User: The target is the DUF721 domain-containing protein from Saezia sanguinis.

Target sequence: MKSRHPGARTVQQVLDQSPALTQLTARLQLSKQCLQAVLPLIAPAMRKAVHAGPVEFSTDTTPASGGETAAAPHAYWVLLADNAAVAAKLRQLQPLMLQSLGKTGISLQEIRIQVVPPTT

Starting nanobody: QVQLQESGGGLVQPGGSLRLSCAASGSISLIAIMGWYRQVPGKERELVATIADNGKTNFADSARGRFTISRGNAKNTVYLQMNNLKPEDTAVYYCWSISIENLLGSTWGQGTQVTVSS

A model of the two together, with the target as the first chain:
């Protein structure tokens, strides 16, 4: 007998009332954009071992302990590698990857390359 | 796009207090970090304080203990409460944000002058 529901909400109404969900969705989409921008730099045979991780924000303002670096708040992107050999290759590509992201208008200061933990 | 409008700057005596406001408009749910920088002429902009979308705050050493940062009820306004002001706090204060819609680019307000002088 429940044929009518006057309180039904659209996806947009849910997103408007849930700022955390809206931001999570946008971060996931941006992570996909980041991967697409760097994929051409990654050898085709290696692409299966590389996965998009989250876009995160560093608020760690480490005091300048030598006057050299005072880290400003910034965004970073996690790029996941299946193993250490892939991660090492990705670290060699980091400057080119950052350049490629900048050319697409994405203002990332850091890519953090992490090895995917073994599933146990 | 996110747009930022500062207010609340002015002239204050040493030891006084001032509250800066920053109103954000546009896609405010996509703002990841908001905060304040300040700039003395001839020097680089320096961080003062930040507040993230989850409410976590951070302060530069020069501001810690004297300044507080908070968000308004609608979360489209950020306040910088500055207490025990000193002449070295004299600067142009800029509201600043990082937005996912702007592909993590910085957005800056126009700036508001704070002058601490007897």
């Amino acid at each position: 007998m429940k044929s009518r529901h006057p309180g039904a909400r659209t996806v947009q109404q849910v997103l408007d009332q849930s700022p955390a969900l809206t931001q999570l969705t946008a971060r996931l989409q941006l992570s996909k954009q980041c991967l697409q921008a760097v994929l051409p730099l990654i050898a085709p045979a290696m692409r299966k071992a590389v996965h998009a991780g989250p876009v995160e924000f560093s608020t760690d303002t480490t005091p300048a302990s030598g006057g050299e670096t005072a880290a400003a708040p910034h965004a970073y992107w996690v790029l996941l590698a299946d193993n250490a050999a892939v991660a090492a290759k990705l670290r060699q590509l980091q400057p080119l990857m950052l350049q490629s992201l900048g050319k697409t208008g994405i203002s990332l200061q850091e890519i953090r390359i992490q090895v995917v933990p073994p599933t146990t | 796009q996110v747009q930022l409008q500062e207010s609340g700057g002015g002239l204050v005596q040493p030891g006084g207090s001032l509250r800066l406001s920053c109103a954000a408009s546009g896609s405010i749910s996509l703002i990841a970090i908001m905060g304040w920088y300040r700039q003395v002429p001839g020097k680089e902009r320096e961080l003062v304080a930040t507040i993230a979308d989850n409410g976590k705050t951070n302060f530069a050493d020069s501001a810690r203990g004297r300044f507080t940062i908070s968000r308004g009820n609608a979360k489209n306004t950020v306040y910088l409460q500055m207490n025990n002001l000193k002449p070295e706090d004299t600067a142009v204060y800029y509201c600043w944000s990082i937005s996912i819609e702007n592909l993590l680019g910085s957005t800056w307000g126009q700036g508001t002058q704070v002058t601490v002088s007897s």

Advisor: Every structure and effect described here comes from computation, not measurement.

User: Do L30->T, L103->H and G105->V, numbered sequentially along the nanobody, make it a better predicted binder?

Advisor: Yes, and this candidate becomes the current lead. In CDR3, H103 keeps leucine's contact with target I106 and backbone hydrogen bond with target S107, while its polar ring adds a hydrogen bond to target Q33. Binder V105 only grazes the surface. In CDR1, T30 settles against target A26, which leucine merely brushed. No single replacement can take the credit.

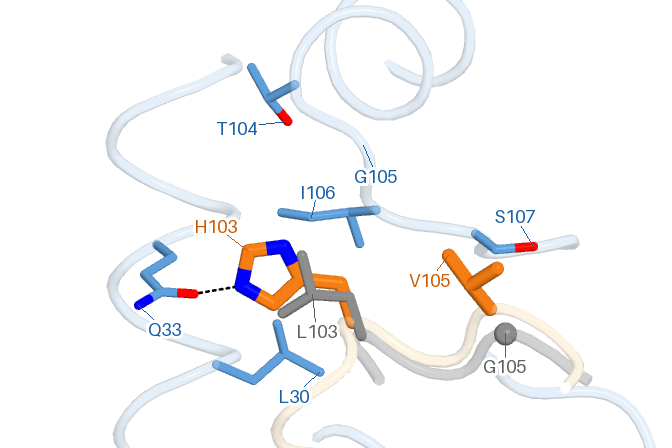
L103->H and G105->V near target Q33, I106 and S107, with old side chains gray, new ones orange and target residues blue. The close-ups each come from a single predicted structure, whose polar contacts are dashed; the description keeps to bonds found in a majority of the models.

User: Up, down or flat: how do T50->V and N58->A affect predicted binding?

Advisor: Sharply down, with no reliable docking. In the lead's CDR2, T50 rests on target P73 and N58 skims target T59 and T61. Both replacements remove polar groups, but these modest contacts don't explain so large a loss.

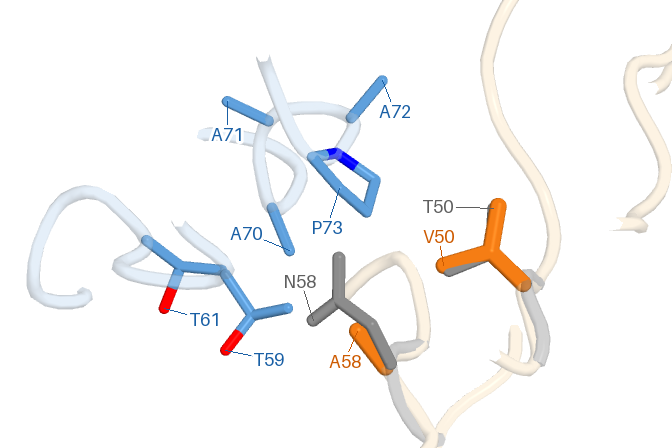
T50->V and N58->A near target T59, T61 and P73, overlaid on the lead's pose.

User: Is a candidate with A52->K, H103->P and V105->G predicted to bind worse than the current lead?

Advisor: Yes, far worse, and its placement is uncertain. Proline lacks both histidine's ring for bonding to target Q33 and a backbone NH, so it may disrupt the pairing with target S107. Binder A52 in CDR2 has no stable contact and V105 very little, though either replacement could contribute.

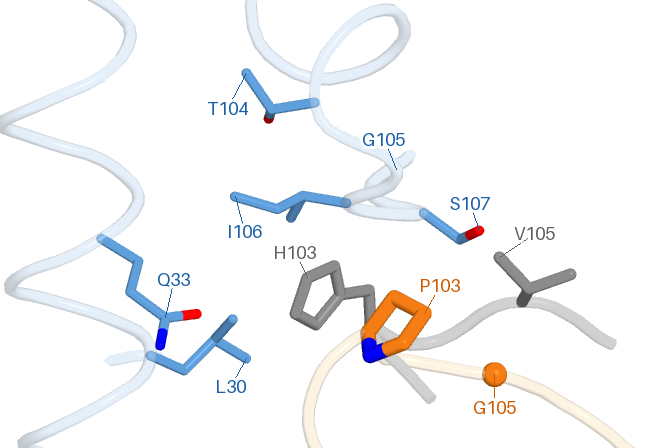
H103->P and V105->G near target Q33, I106 and S107.

User: Is weaker binding expected with I33->E and L104->I?

Advisor: Yes, much weaker, with no convincing complex. Binder I33 in CDR1 lies against target F57, while L104 in CDR3 nestles among target L30, F57, A75, S107 and L108. A charge beside this greasy patch could be costly, as could isoleucine's different branching.

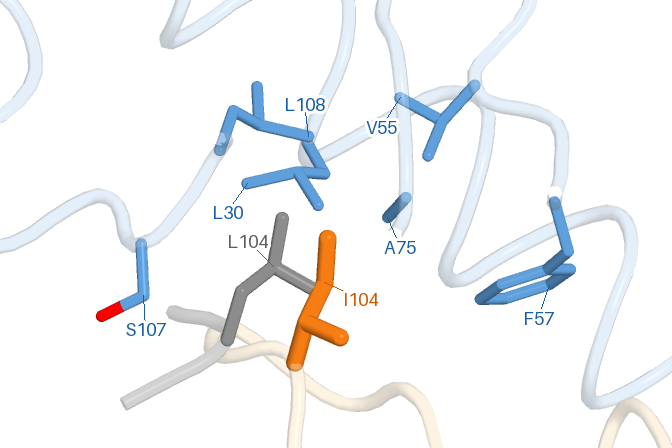
L104->I among target L30, F57, A75 and L108.

User: Do T30->S, H103->L and V105->G hurt predicted binding?

Advisor: Yes, badly. Binder S30 loses threonine's contact with target A26, and G105 only brushes target S107. Binder L103 keeps the backbone bond with S107 but cannot hydrogen-bond to target Q33. New contacts from binder L47 and F59 to target T61 apparently don't compensate.

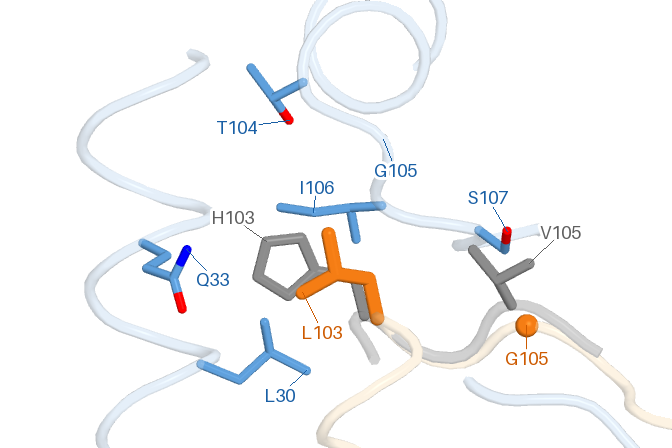
H103->L and V105->G near target Q33, I106 and S107.

User: Do S29->N, I33->L and I100->V improve predicted binding?

Advisor: No, it's about the same, so the lead stays. Binder N29 in CDR1 remains peripheral, L33 still meets target F57, and V100 in CDR3 covers target A26, R27 and L30 as isoleucine does. Both hydrophobic swaps seem to preserve the fit.

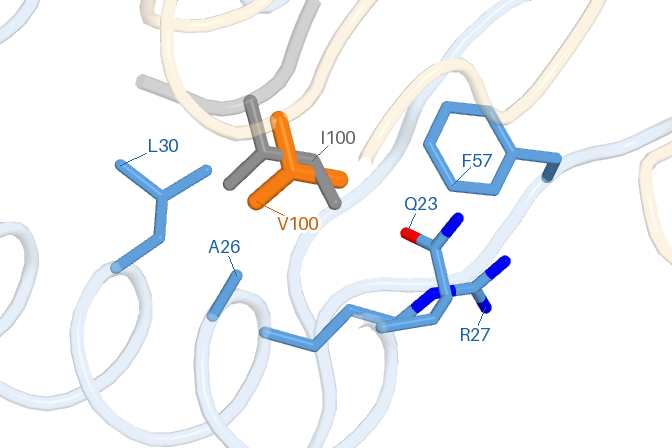
I100->V beside target A26, R27 and L30.

User: Which way does F59->M move predicted binding: up, down or flat?

Advisor: Flat. Neither side chain at this CDR2 position keeps in contact with the target, which probably explains the tolerance.

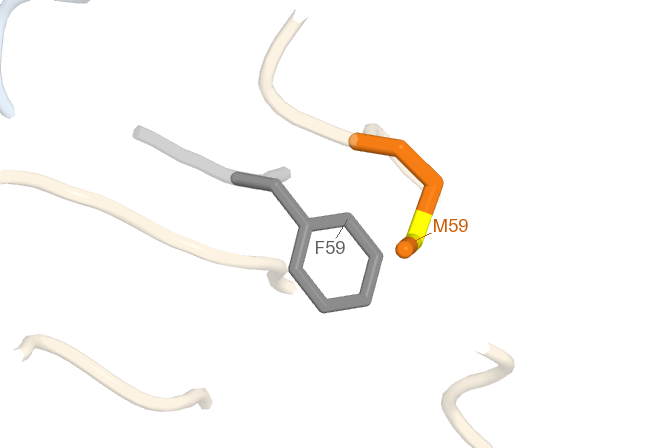
F59->M, with no target residue close enough to draw.

User: Is I100->V alone predicted to be worse than the current lead?

Advisor: No, they're comparable. Valine is one carbon smaller but still reaches target A26, R27 and L30. Binder D53 gains a hydrogen bond to target Q23, without evident benefit.

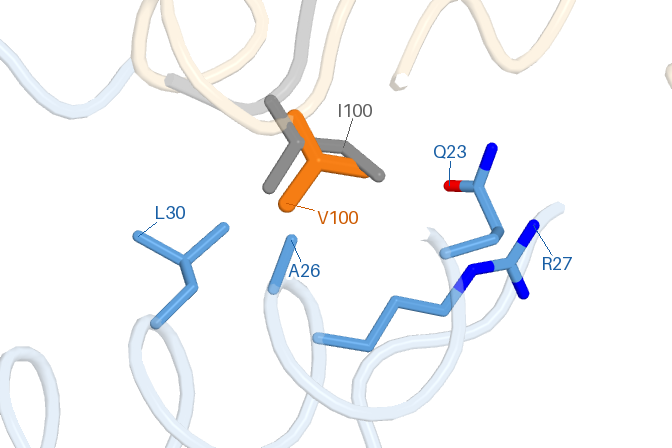
I100->V near target Q23, A26, R27 and L30.

User: Is T30->S alone expected to give weaker binding?

Advisor: Yes, weaker binding is predicted. Threonine sits against target A26, whereas serine only grazes target Q23, so the methyl group seems useful in this arrangement. The loss is smaller than when H103->L and V105->G accompany it, suggesting that this pair carries its own cost.

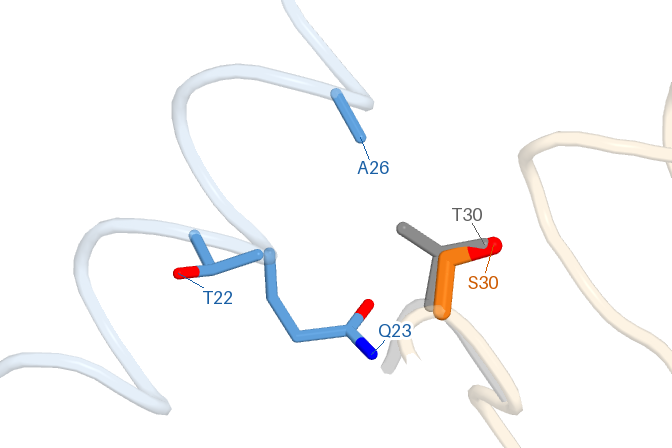
T30->S near target T22, Q23 and A26.

User: Does L104->N hurt binding in the predictions?

Advisor: Yes, severely, leaving no dependable binding position. Leucine fills the largely nonpolar pocket around target L30, F57, A75 and L108. Asparagine is similarly shaped, but its amide would probably shed water there without finding hydrogen-bond partners.

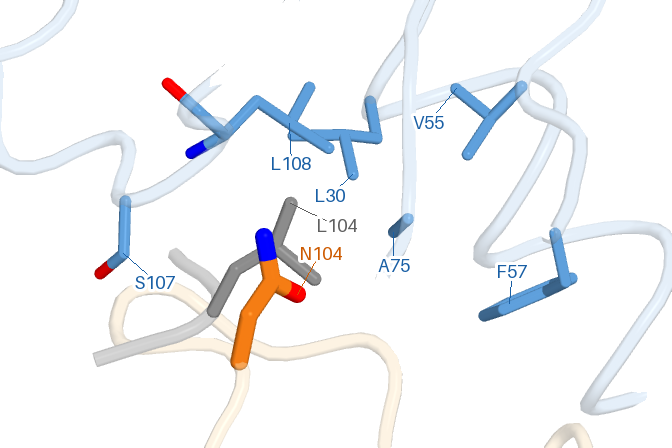
L104->N among target L30, F57, A75 and L108.

User: Does H103->R make a better predicted binder?

Advisor: No, a far worse one that cannot be placed with confidence. Histidine fits against target I106 while bonding to target Q33 and S107. Arginine can also donate hydrogen bonds, but its length and charge may not suit this spot.

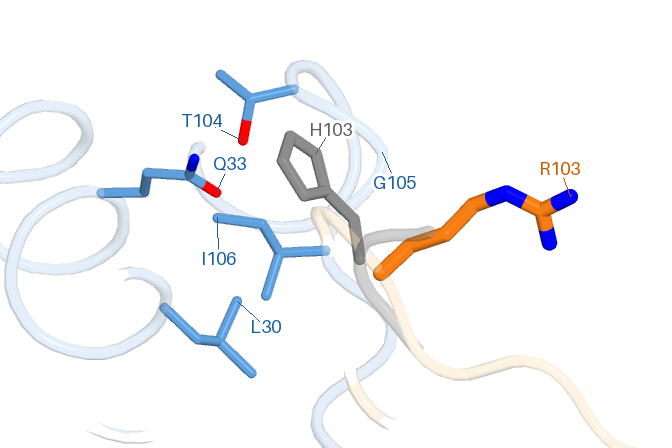
H103->R near target L30, Q33 and I106.

User: Are I28->V and I31->N predicted to send binding up, down or neither?

Advisor: Up, and both join the current lead. In CDR1, I31 offers only a backbone hydrogen bond to target Q23. N31 bonds to Q23's backbone and to target R27, and rests against both. Binder T30 trades its contact with target A26 for a hydrogen bond to Q23. Binder position 28 stays off the interface, so the amide is the likelier cause, though it isn't tested alone.

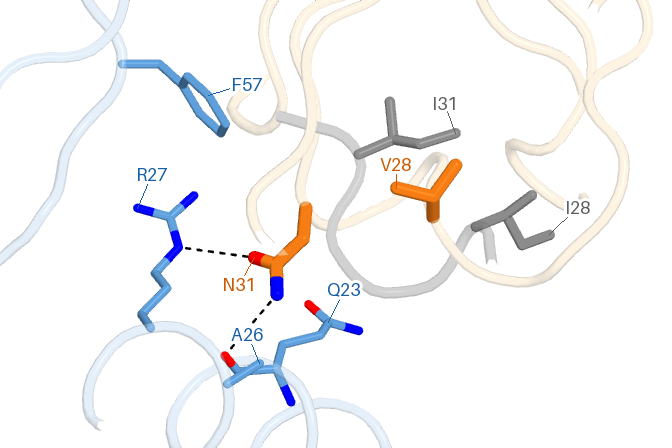
I28->V and I31->N with target Q23, A26 and R27, the old binder overlaid on the new pose.

User: Is a candidate with T30->G, N31->I and H103->L expected to bind worse?

Advisor: Yes, far worse, with no trustworthy docking. It removes the binder's polar side chains facing target Q23, R27 and Q33. Lost hydrogen bonds are a plausible cause, but each replacement's share is unknown.

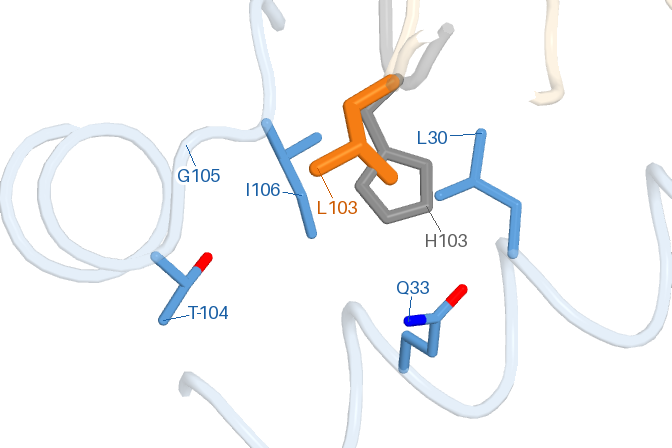
H103->L near target L30, Q33 and I106.

User: With I33->N, I98->M and L104->H, is the nanobody predicted to bind less well than the current lead?

Advisor: Yes, much less well, and no clear complex emerges. In the lead, I33 touches target F57, CDR3's I98 touches target F57 and H74, and L104 occupies its pocket. Making two of these hydrophobic residues polar probably undermines the core, while methionine's effect can't be separated.

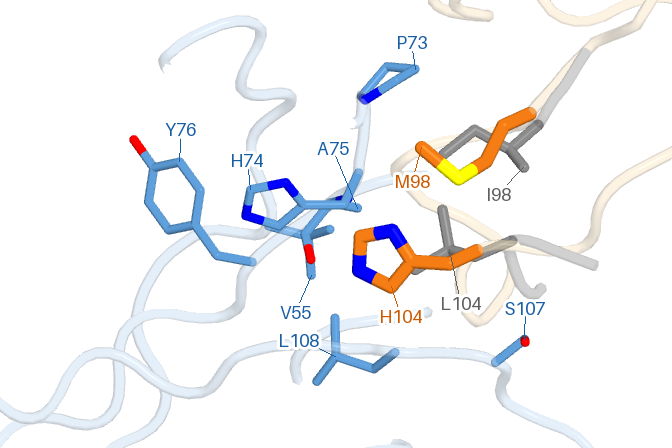
I98->M and L104->H near target H74, A75 and L108, overlaid on the lead's pose.

User: Do N58->T and I100->R harm predicted binding?

Advisor: Yes, greatly, and the docking becomes unreliable. Binder N58 now hydrogen-bonds to target T59's backbone, which the shorter threonine may not reach. Binder I100 contacts target A26, R27, L30, V55 and F57, where arginine would bring bulk and a positive charge near R27.

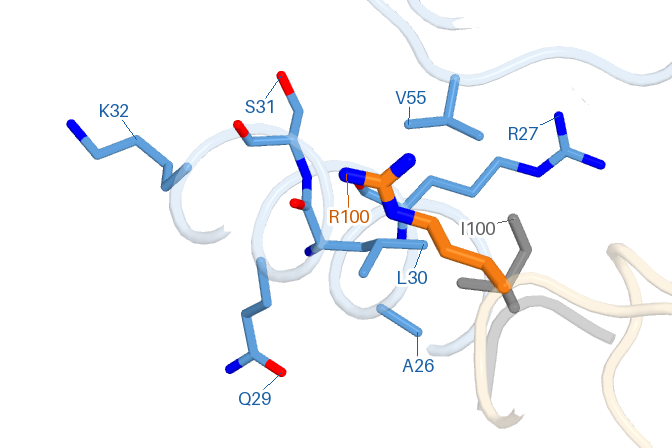
I100->R near target A26, R27, L30 and V55, overlaid on the lead's pose.

User: Does W96->F improve predicted binding?

Advisor: No, it's no different. At the base of CDR3, either aromatic ring lies against target P73, so the smaller one seems sufficient. Binder L104 gains contact with target V55, while I98 loses target F57 and H74.

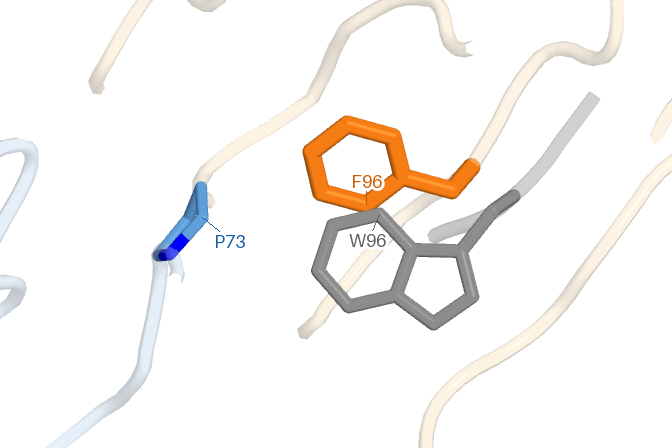
W96->F beside target P73.

User: Up, down or flat: what is predicted for T30->S in the current lead, which carries V28 and N31?

Advisor: Flat. Binder T30 now hydrogen-bonds to target Q23 instead of leaning on target A26, and serine keeps that bond. The methyl group apparently no longer matters, so a replacement's cost can depend on its neighbors.

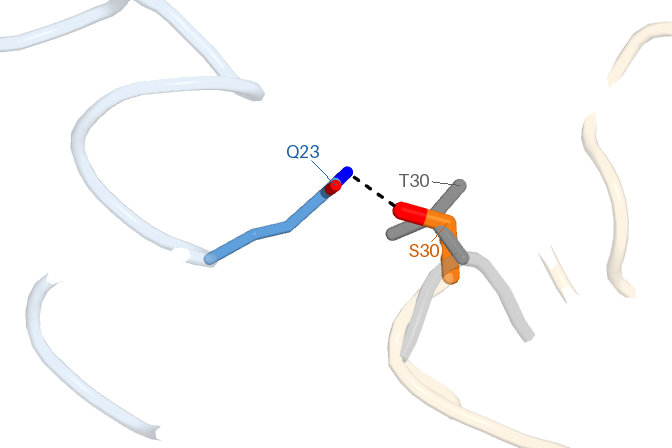
T30->S beside target Q23.

User: Is I33->M predicted to bind worse than the current lead?

Advisor: No, it's better, and it takes the lead. Isoleucine touches only target F57, while methionine also reaches target P73 and H74. Its longer, flexible, nonpolar side chain probably fills the space between them more fully.

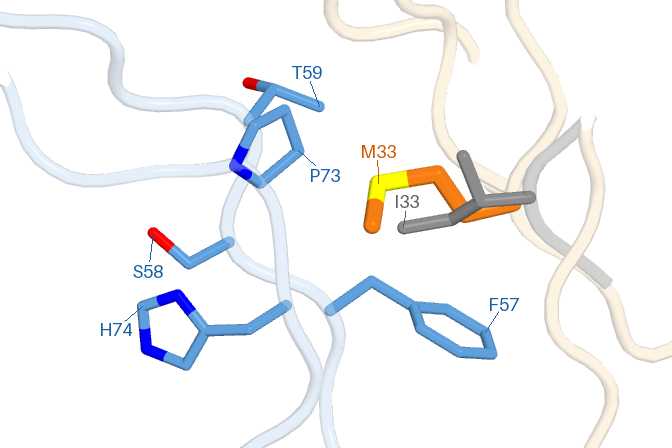
I33->M among target F57, P73 and H74.

User: Which design is best overall, and what does this target want?

Advisor: The best carries I28->V, L30->T, I31->N, I33->M, L103->H and G105->V. It has a confidently modelled interface and is predicted to bind far better than the starting nanobody.

Final sequence: QVQLQESGGGLVQPGGSLRLSCAASGSVSTNAMMGWYRQVPGKERELVATIADNGKTNFADSARGRFTISRGNAKNTVYLQMNNLKPEDTAVYYCWSISIENHLVSTWGQGTQVTVSS

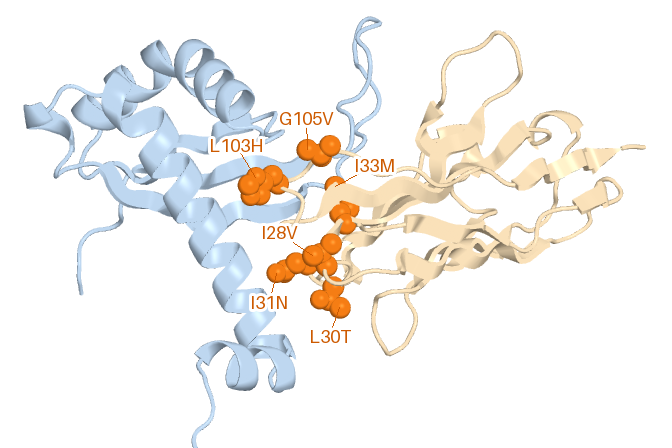
The final complex, with the target pale blue, the binder pale orange and side chains that differ from the start as orange spheres.

The predictions favor a hydrophobic core around target F57. That means leucine at binder 104 in the pocket by target L30, A75 and L108, and methionine at binder 33 reaching target P73 and H74. Binder I98 supports this core, with isoleucine or probably valine at 100 and an aromatic ring at 96.

Around it, they favor well-fitted polar groups: binder H103 bonding to target Q33 and pairing backbones with S107, binder N31 engaging target Q23 and R27, and threonine or serine at binder 30 facing Q23. Binder D53 forms a salt bridge with target R27, and binder N58 bonds to target T59's backbone.

They argue most directly against asparagine at binder 104 and arginine at 103. Polar or charged residues at binder 33 and 100, proline or leucine at 103, and replacing T50 or N58 also look risky, though that evidence comes only from combined replacements.